Biochemist: A tryptophan sits just ahead of the Cys-Gly-Pro-Cys motif in our target, a TlpA disulfide reductase family protein from Endozoicomonas.

The target sequence is: MTDTQGKGVFLKDDKGRWTVINIWAQWCGPCREEIPELNALASDGKIRILGYDFDDSQGKELIKKARNMGIRFPVVTQSPMVLLETRDPQVLPATMIVNPKGKLIEVLYGPQTKESLEDSVRVLMNKVDENG

The 87-residue starting minibinder is: NERNLLSEEELAEMMAEIRDLLEGREFENLDELVDYAMEQFDRIVDDVIRRRGLSGEDGAILYRQADDEFSLFMVRYVKEFRRRRAQ

Here is the predicted structure of the unmutated complex.
Amino acid sequence: MTDTQGKGVFLKDDKGRWTVINIWAQWCGPCREEIPELNALASDGKIRILGYDFDDSQGKELIKKARNMGIRFPVVTQSPMVLLETRDPQVLPATMIVNPKGKLIEVLYGPQTKESLEDSVRVLMNKVDENG
Amino acid sequence: NERNLLSEEELAEMMAEIRDLLEGREFENLDELVDYAMEQFDRIVDDVIRRRGLSGEDGAILYRQADDEFSLFMVRYVKEFRRRRAQ
Repeated sequence: MTDTQGKGVFLKDDKGRWTVINIWAQWCGPCREEIPELNALASDGKIRILGYDFDDSQGKELIKKARNMGIRFPVVTQSPMVLLETRDPQVLPATMIVNPKGKLIEVLYGPQTKESLEDSVRVLMNKVDENG
Repeated sequence: NERNLLSEEELAEMMAEIRDLLEGREFENLDELVDYAMEQFDRIVDDVIRRRGLSGEDGAILYRQADDEFSLFMVRYVKEFRRRRAQ
């Protein structure tokens, strides 16, 4: 995938971080309300946060929409649902949790908080470790 | 607890009005559809708020309730729009 700046983005993370992918749209009020929580989580640097516009906007329009939504984390330009071979969400916002090897582990529907996502990732990290 | 200022029937009527407006026009692309849908949504909700004489907190509550329903409507409509154009 690439972000809005043309930078390559890979779902596998060499730093061993878990990735949260936020599926949003400009017409989605609940998406707008959760984005400050995602910005705060992203600024910690512990969990990688990526955004994707459900409307699949590109170029200058995508940059404008992301700015208007207040997004401060990278926005990718290709569908993570296609790349991860999963269905489009039926409800927005949708949150895709991806492990450091690039595997989709869980999808959450509805607005999230910084704490709810931290807790979700922590629980999933413990399950993966224990299955080894 | 949240206050509900719109019934399920009123929300359904709002979304049906938006659907009728969308079906009555041709759109070159999704961006045009989305822009028009958002414009019509805002107009319809503002009109209801004005007709009921709501202001301040009650107007905001009504808008949020309608906005939640509009978001559900738009996920479905965008998927339908894409399916139609892929055929």

How does it meet that tryptophan?

Structural biologist: Binder helices 2 and 3 flank the target's Trp27, touching it through Val34, Met38, Met74, Val75 and Val78. All structures and binding effects here are computed, not measured. Each design is compared with the template, the best binder so far.

Biochemist: What does D68Y+L72D do? On helix 3, Asp68 grazes target Pro30, and Leu72 rests against target Val91.

Structural biologist: It is superior by the score and becomes the template. Tyr68 lies against Pro30 and the target's Glu33, hydrogen-bonding to the latter, while Asp72 hardly reaches Val91. An aromatic ring suits a proline surface and probably outweighs the lost leucine contact, though neither substitution is tested alone.

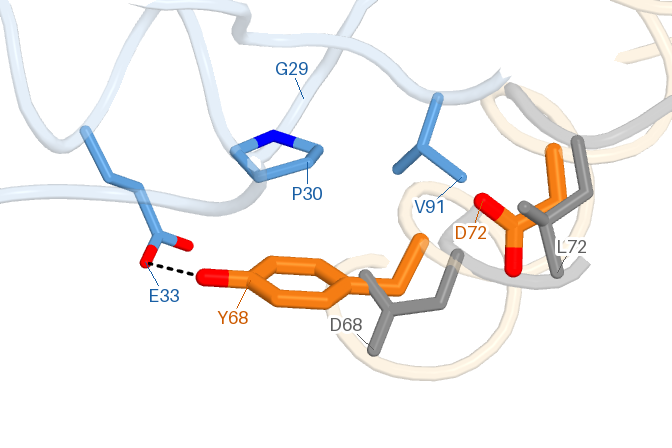
D68Y+L72D near target Pro30, Glu33 and Val91, with old side chains gray, new ones orange and target residues blue. Here and below, any dashes link polar atoms that lie close in one sampled model; only those that persist from model to model count as bonds in the text.

Biochemist: And V34A+F70Y+R82L? Val34 touches target Gln26 and Trp27, Phe70 skims Trp27, and Arg82 hydrogen-bonds to the target backbone at Phe54 and Asp55.

Structural biologist: The modelled interaction gets much weaker, and the binder has no reliable placement. Alanine covers less of the tryptophan and leucine's side chain cannot donate hydrogen bonds, so either could contribute.

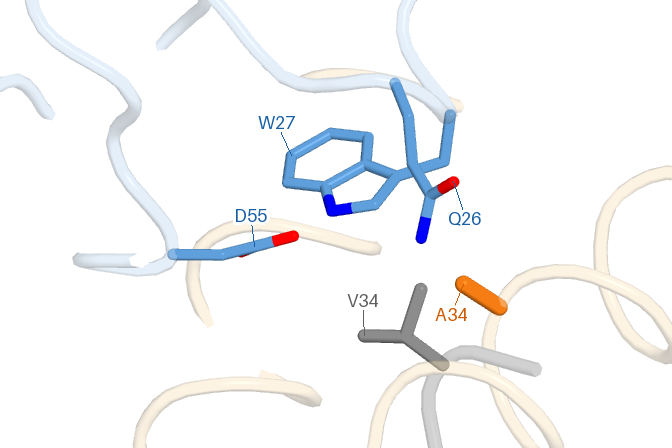
V34A beside target Gln26, Trp27 and Asp55.

Biochemist: What about L30Y+V78D+K79N? Leu30, on helix 2, leans on target Asp55. Val78 touches target Trp27 and Phe54, while Lys79 lies along Phe54 and hydrogen-bonds to the target's Pro89 backbone.

Structural biologist: That is far inferior by the score, with no trustworthy complex. I suspect the cost of burying aspartate's charge between aromatic rings, and asparagine may be too short to replace lysine.

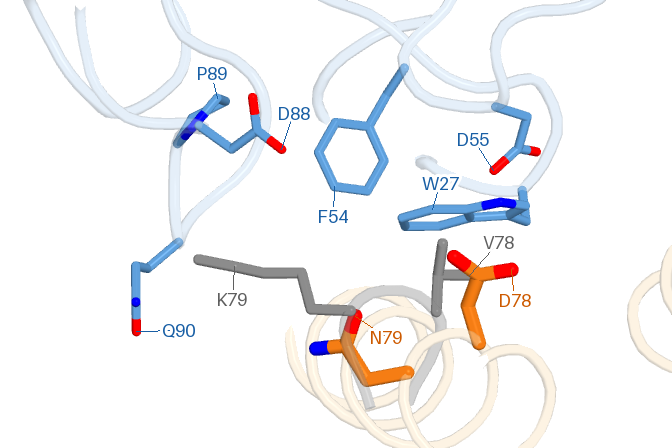
V78D+K79N among target Trp27, Phe54 and Pro89.

Biochemist: L30Y+K79H changes the same leucine and lysine. How does it fare?

Structural biologist: The modelled interaction gets weaker, despite new contacts. Tyr30 hydrogen-bonds to target Asp55, and His79 keeps the lysine's partners while adding target Asp88 and Gln90. But binder Asp31 loses its salt bridge to target Lys65, and Val34 leaves Gln26 and Trp27. Local gains seem to come at the price of displacing helix 2.

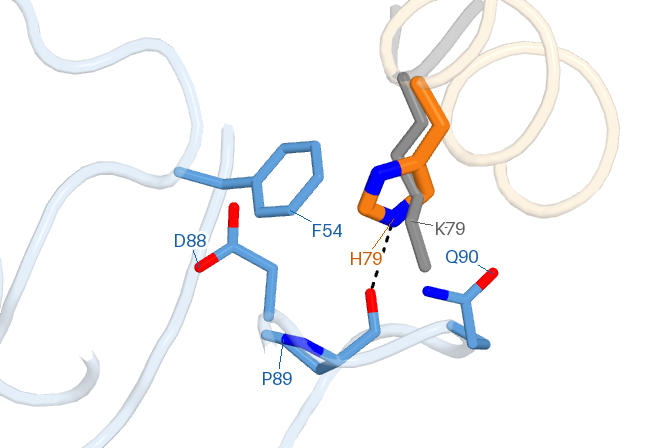
K79H beside target Phe54, Asp88, Pro89 and Gln90.

Biochemist: Consider D67H+Y68F+V78I. Asp67 forms a salt bridge with target Arg32, Tyr68 meets Pro30 and Glu33, and Val78 contacts Trp27 and Phe54.

Structural biologist: By the score, it is inferior. His67 trades the salt bridge for target Gly29 and a hydrogen bond to Trp27's backbone. Phe68 still packs but cannot hydrogen-bond to Glu33, and Ile78 keeps valine's partners. Elsewhere, binder Ser71 gains a bond to Gly29's backbone, and Arg82 stops resting on Asp55. These mixed changes identify no single cause.

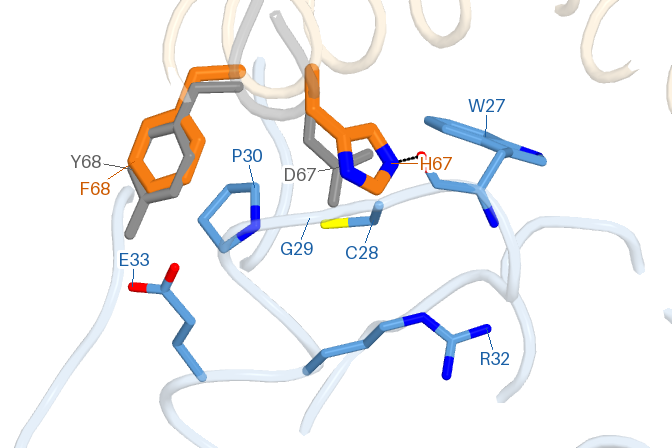
D67H+Y68F near target Gly29, Pro30, Arg32 and Glu33.

Biochemist: What happens with Y68Q+F70E+K79F? The original residues meet the target at Pro30 and Glu33, lightly at Trp27, and at Phe54 and Pro89, respectively.

Structural biologist: It is greatly inferior by the score. Gln68 only brushes Pro30, and neither Glu70 nor Phe79 holds a lasting contact. Helix 3 apparently loses its grip at widely separated points.

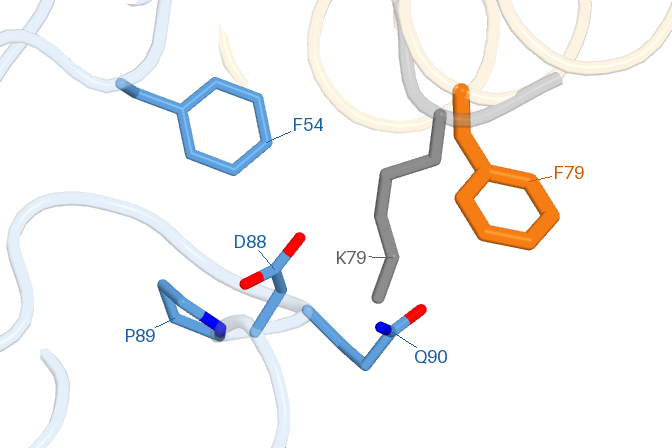
K79F near target Phe54, Pro89 and Gln90.

Biochemist: And Y68W+F70V+K79E, replacing those same residues?

Structural biologist: Here the modelled interaction gets far weaker, and no dependable binding geometry emerges. Glutamate cannot donate lysine's hydrogen bond to the Pro89 backbone and may be repelled by target Asp88. Tryptophan may also be too bulky for tyrosine's place.

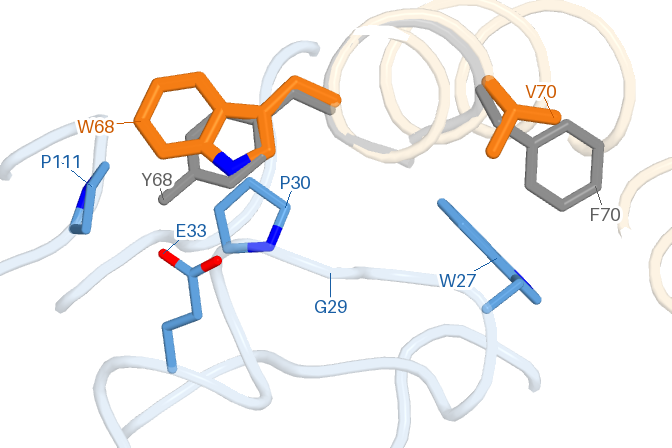
Y68W+F70V near target Trp27, Pro30 and Glu33.

Biochemist: How about D67V+Y68W+S71Y? Asp67 pairs with target Arg32, while Tyr68 and Ser71 both touch target Pro30.

Structural biologist: The score puts it far below the template, and the binder's position is uncertain. Large rings a helical turn apart could crowd the target's cysteine motif, but without a credible structure that remains a guess.

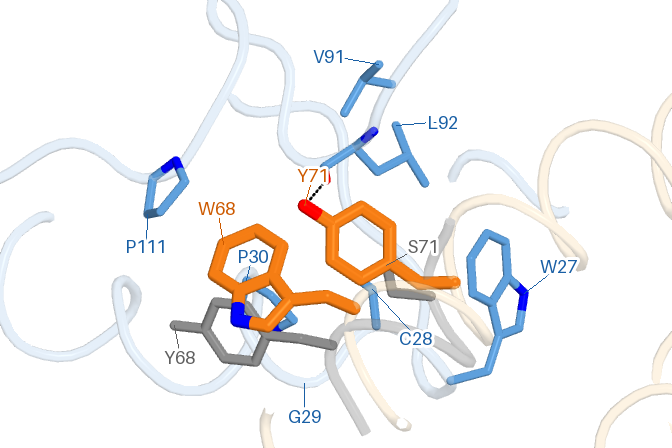
Y68W+S71Y near target Cys28, Gly29 and Pro30.

Biochemist: What of V75S+R82N? Val75 nestles among target Trp27, Gln90, Val91 and Leu92, and Arg82 reaches the Phe54 and Asp55 backbone.

Structural biologist: A much weaker modelled interaction results, with no convincing arrangement of the chains. Serine probably leaves a largely hydrophobic patch underfilled, and asparagine lacks arginine's reach.

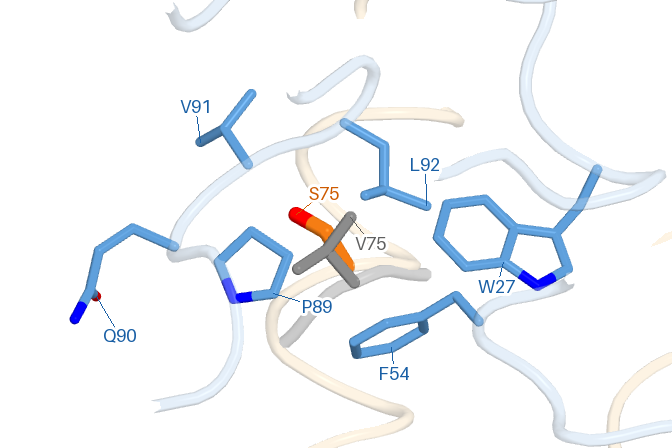
V75S among target Trp27, Gln90, Val91 and Leu92.

Biochemist: Take D31M+V34Y+D72N. Asp31 pairs with target Lys65, Val34 sits against Gln26 and Trp27, and Asp72 grazes Val91.

Structural biologist: This design is far inferior by the score and cannot be placed with confidence. Methionine cannot form the salt bridge, and tyrosine may overfill valine's space. The mild change at 72 seems a less likely cause.

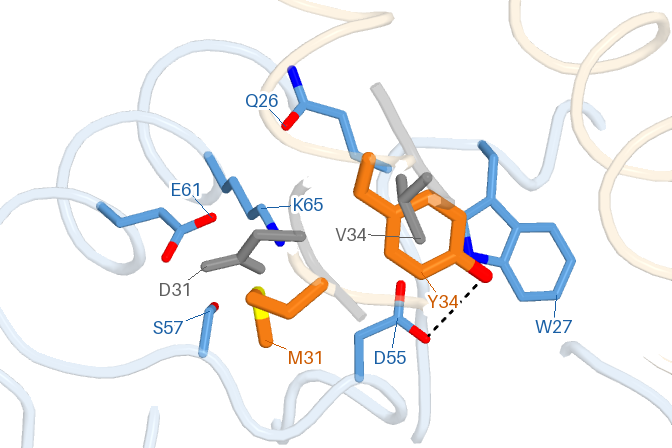
D31M+V34Y near target Gln26, Trp27 and Lys65.

Biochemist: And L30A+Y68E? Leu30 covers target Asp55, and Tyr68 contacts target Pro30 and Glu33.

Structural biologist: The modelled interaction weakens sharply, leaving no reliable complex. Both substitutions remove packing surface, and Glu68 would bring a negative charge toward Glu33, which probably adds to the cost.

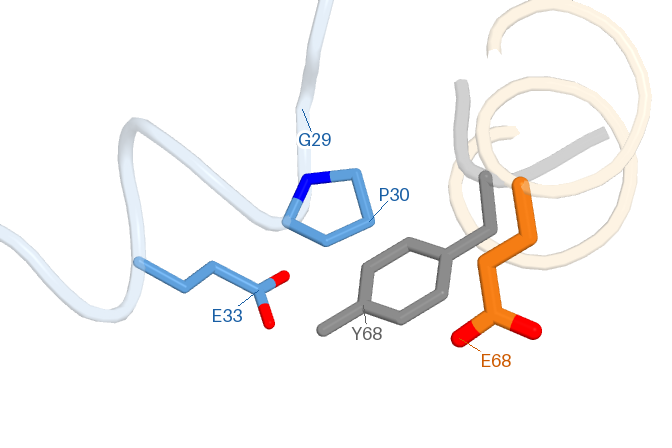
Y68E beside target Gly29, Pro30 and Glu33.

Biochemist: What does R3K+V34T+R50E give? Arg3, in a loop, and Arg50, on helix 2, make no persistent target contact. Val34 touches Gln26 and Trp27.

Structural biologist: It is about level by the score, so the template stays. Lys3 and Glu50 remain off the interface. Thr34, shaped much like valine, keeps the Trp27 contact and hydrogen-bonds to Gln26. Binder Asp35 also bonds to Gln26 but comes close to the like charge of target Glu61, perhaps cancelling any gain.

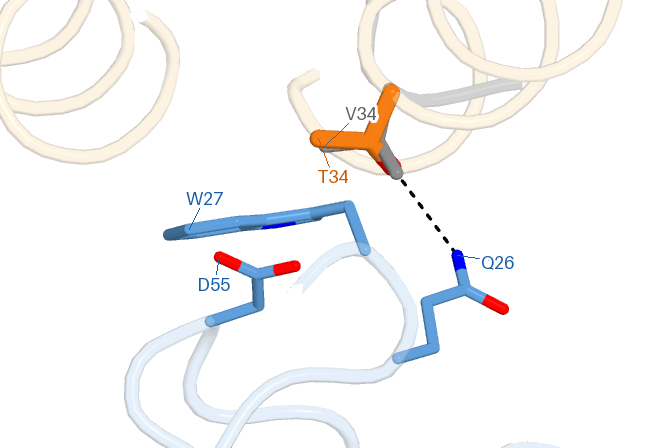
V34T beside target Gln26, Trp27 and Asp55.

Biochemist: How does D31Q+V34E compare? It replaces the partner of target Lys65 and that same valine against Gln26 and Trp27.

Structural biologist: It is far inferior by the score. Gln31 touches target Glu61 and hydrogen-bonds to Lys65. Glu34 bonds to Gln26 and Trp27 and takes over the Lys65 salt bridge, but also presses against target Asp55. Repulsion and the cost of stripping water from a carboxylate may outweigh those bonds.

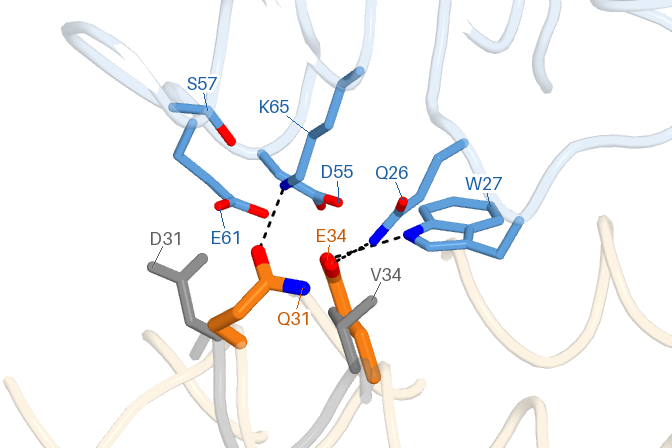
D31Q+V34E near target Gln26, Trp27, Asp55 and Lys65.

Biochemist: What about Y68F+V75F? Tyr68 hydrogen-bonds to target Glu33, and Val75 fills the patch between target Trp27 and Leu92.

Structural biologist: The modelled interaction is essentially unchanged, and we keep the template. Phe68 lies on target Gly29, Pro30 and Glu33, suggesting that the ring does much of tyrosine's work. Phe75 keeps valine's partners and adds Phe54, while Lys79 loses its bond to Pro89. Extra packing may be offsetting lost hydrogen bonds.

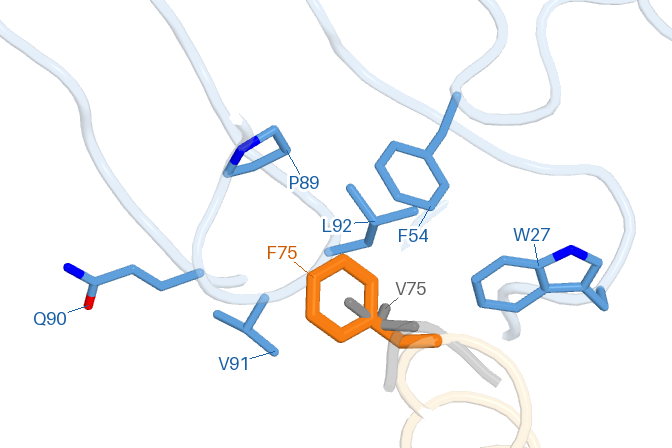
V75F among target Trp27, Phe54, Val91 and Leu92.

Biochemist: And Y68E+V75M+R82K? That alters the ring on Pro30, the valine by Trp27, and the arginine bonded to the Phe54 and Asp55 backbone.

Structural biologist: It comes out inferior by the score. Glu68 has no stable contact, and binder Arg64 loses its salt bridge to Glu33. Met75 adds Phe54, but Lys79 again releases Pro89. Lys82 keeps the Phe54 bond, loses the Asp55 bond, and pairs with target Asp56 and Asp88. Binder Asp31 and Ser71 gain hydrogen bonds too, so I suspect the losses around Pro30 and Glu33 dominate.

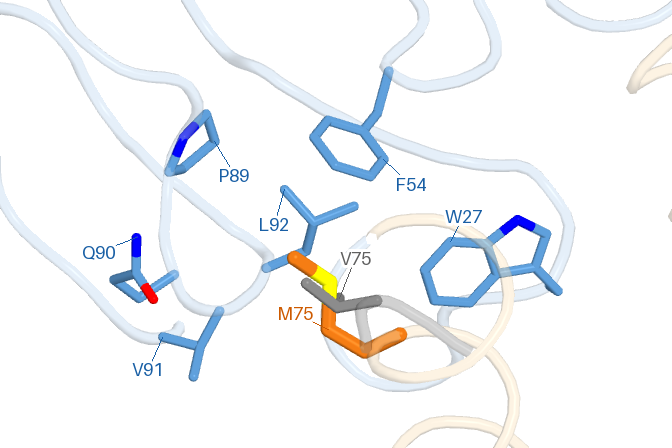
V75M among target Trp27, Phe54, Val91 and Leu92.

Biochemist: What happens with V34T+D35Y+D67S? Val34 meets target Gln26 and Trp27, Asp35 just brushes Gln26, and Asp67 pairs with Arg32.

Structural biologist: The modelled interaction gets stronger, making this the new template. Thr34 again bonds to Gln26 and rests on Trp27. Tyr35 spreads across target Gln26, Glu61 and Lys65, hydrogen-bonding to Glu61. Ser67 only skims Gly29 and Pro30, so the Arg32 salt bridge is dispensable here. Since V34T appeared in a neutral design, I suspect Tyr35, which replaces an acid near Glu61 with a ring and a hydrogen-bond donor, but its effect is not isolated.

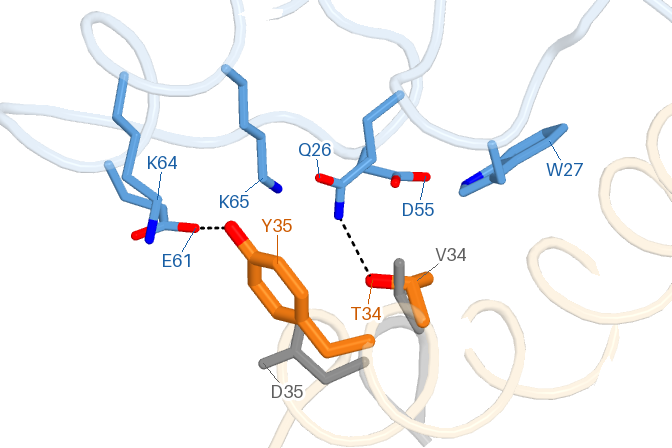
V34T+D35Y near target Gln26, Trp27, Glu61 and Lys65.

Biochemist: Which design is best overall?

Structural biologist: That one, carrying V34T+D35Y+D67S+D68Y+L72D. It is far superior to the starting binder by the score, and its interface is predicted with confidence.

Its sequence is: NERNLLSEEELAEMMAEIRDLLEGREFENLDELTYYAMEQFDRIVDDVIRRRGLSGEDGAILYRQASYEFSDFMVRYVKEFRRRRAQ

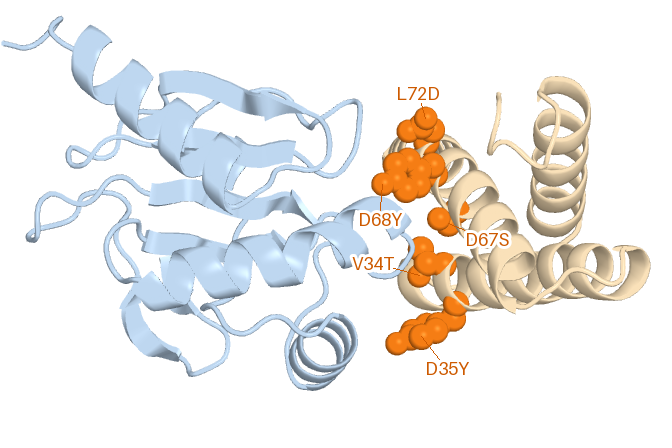
The final complex, with the target pale blue, the binder pale orange and side chains that differ from the start as orange spheres.

Biochemist: So what does this target want from a binder?

Structural biologist: The predictions favor a mostly hydrophobic surround for target Trp27, built from binder Met38, Met74, Val75 and Val78, with a compact valine or threonine at 34. Position 75 appears to tolerate a larger nonpolar side chain. On either flank they favor tyrosines, at 35 and 68, that lie on the target surface and hydrogen-bond to its Glu61 and Glu33.

They also favor keeping binder Leu30 against target Asp55, the long donors Lys79 and Arg82 reaching the target backbone, and the salt bridges from Asp31 to target Lys65 and Arg64 to target Glu33.

Avoid acids at 34, 68, 78 and 79, large rings at 34 and 71, and serine at 75, remembering that each is judged alongside other substitutions. Additional contacts need not strengthen predicted binding, especially when they loosen existing ones.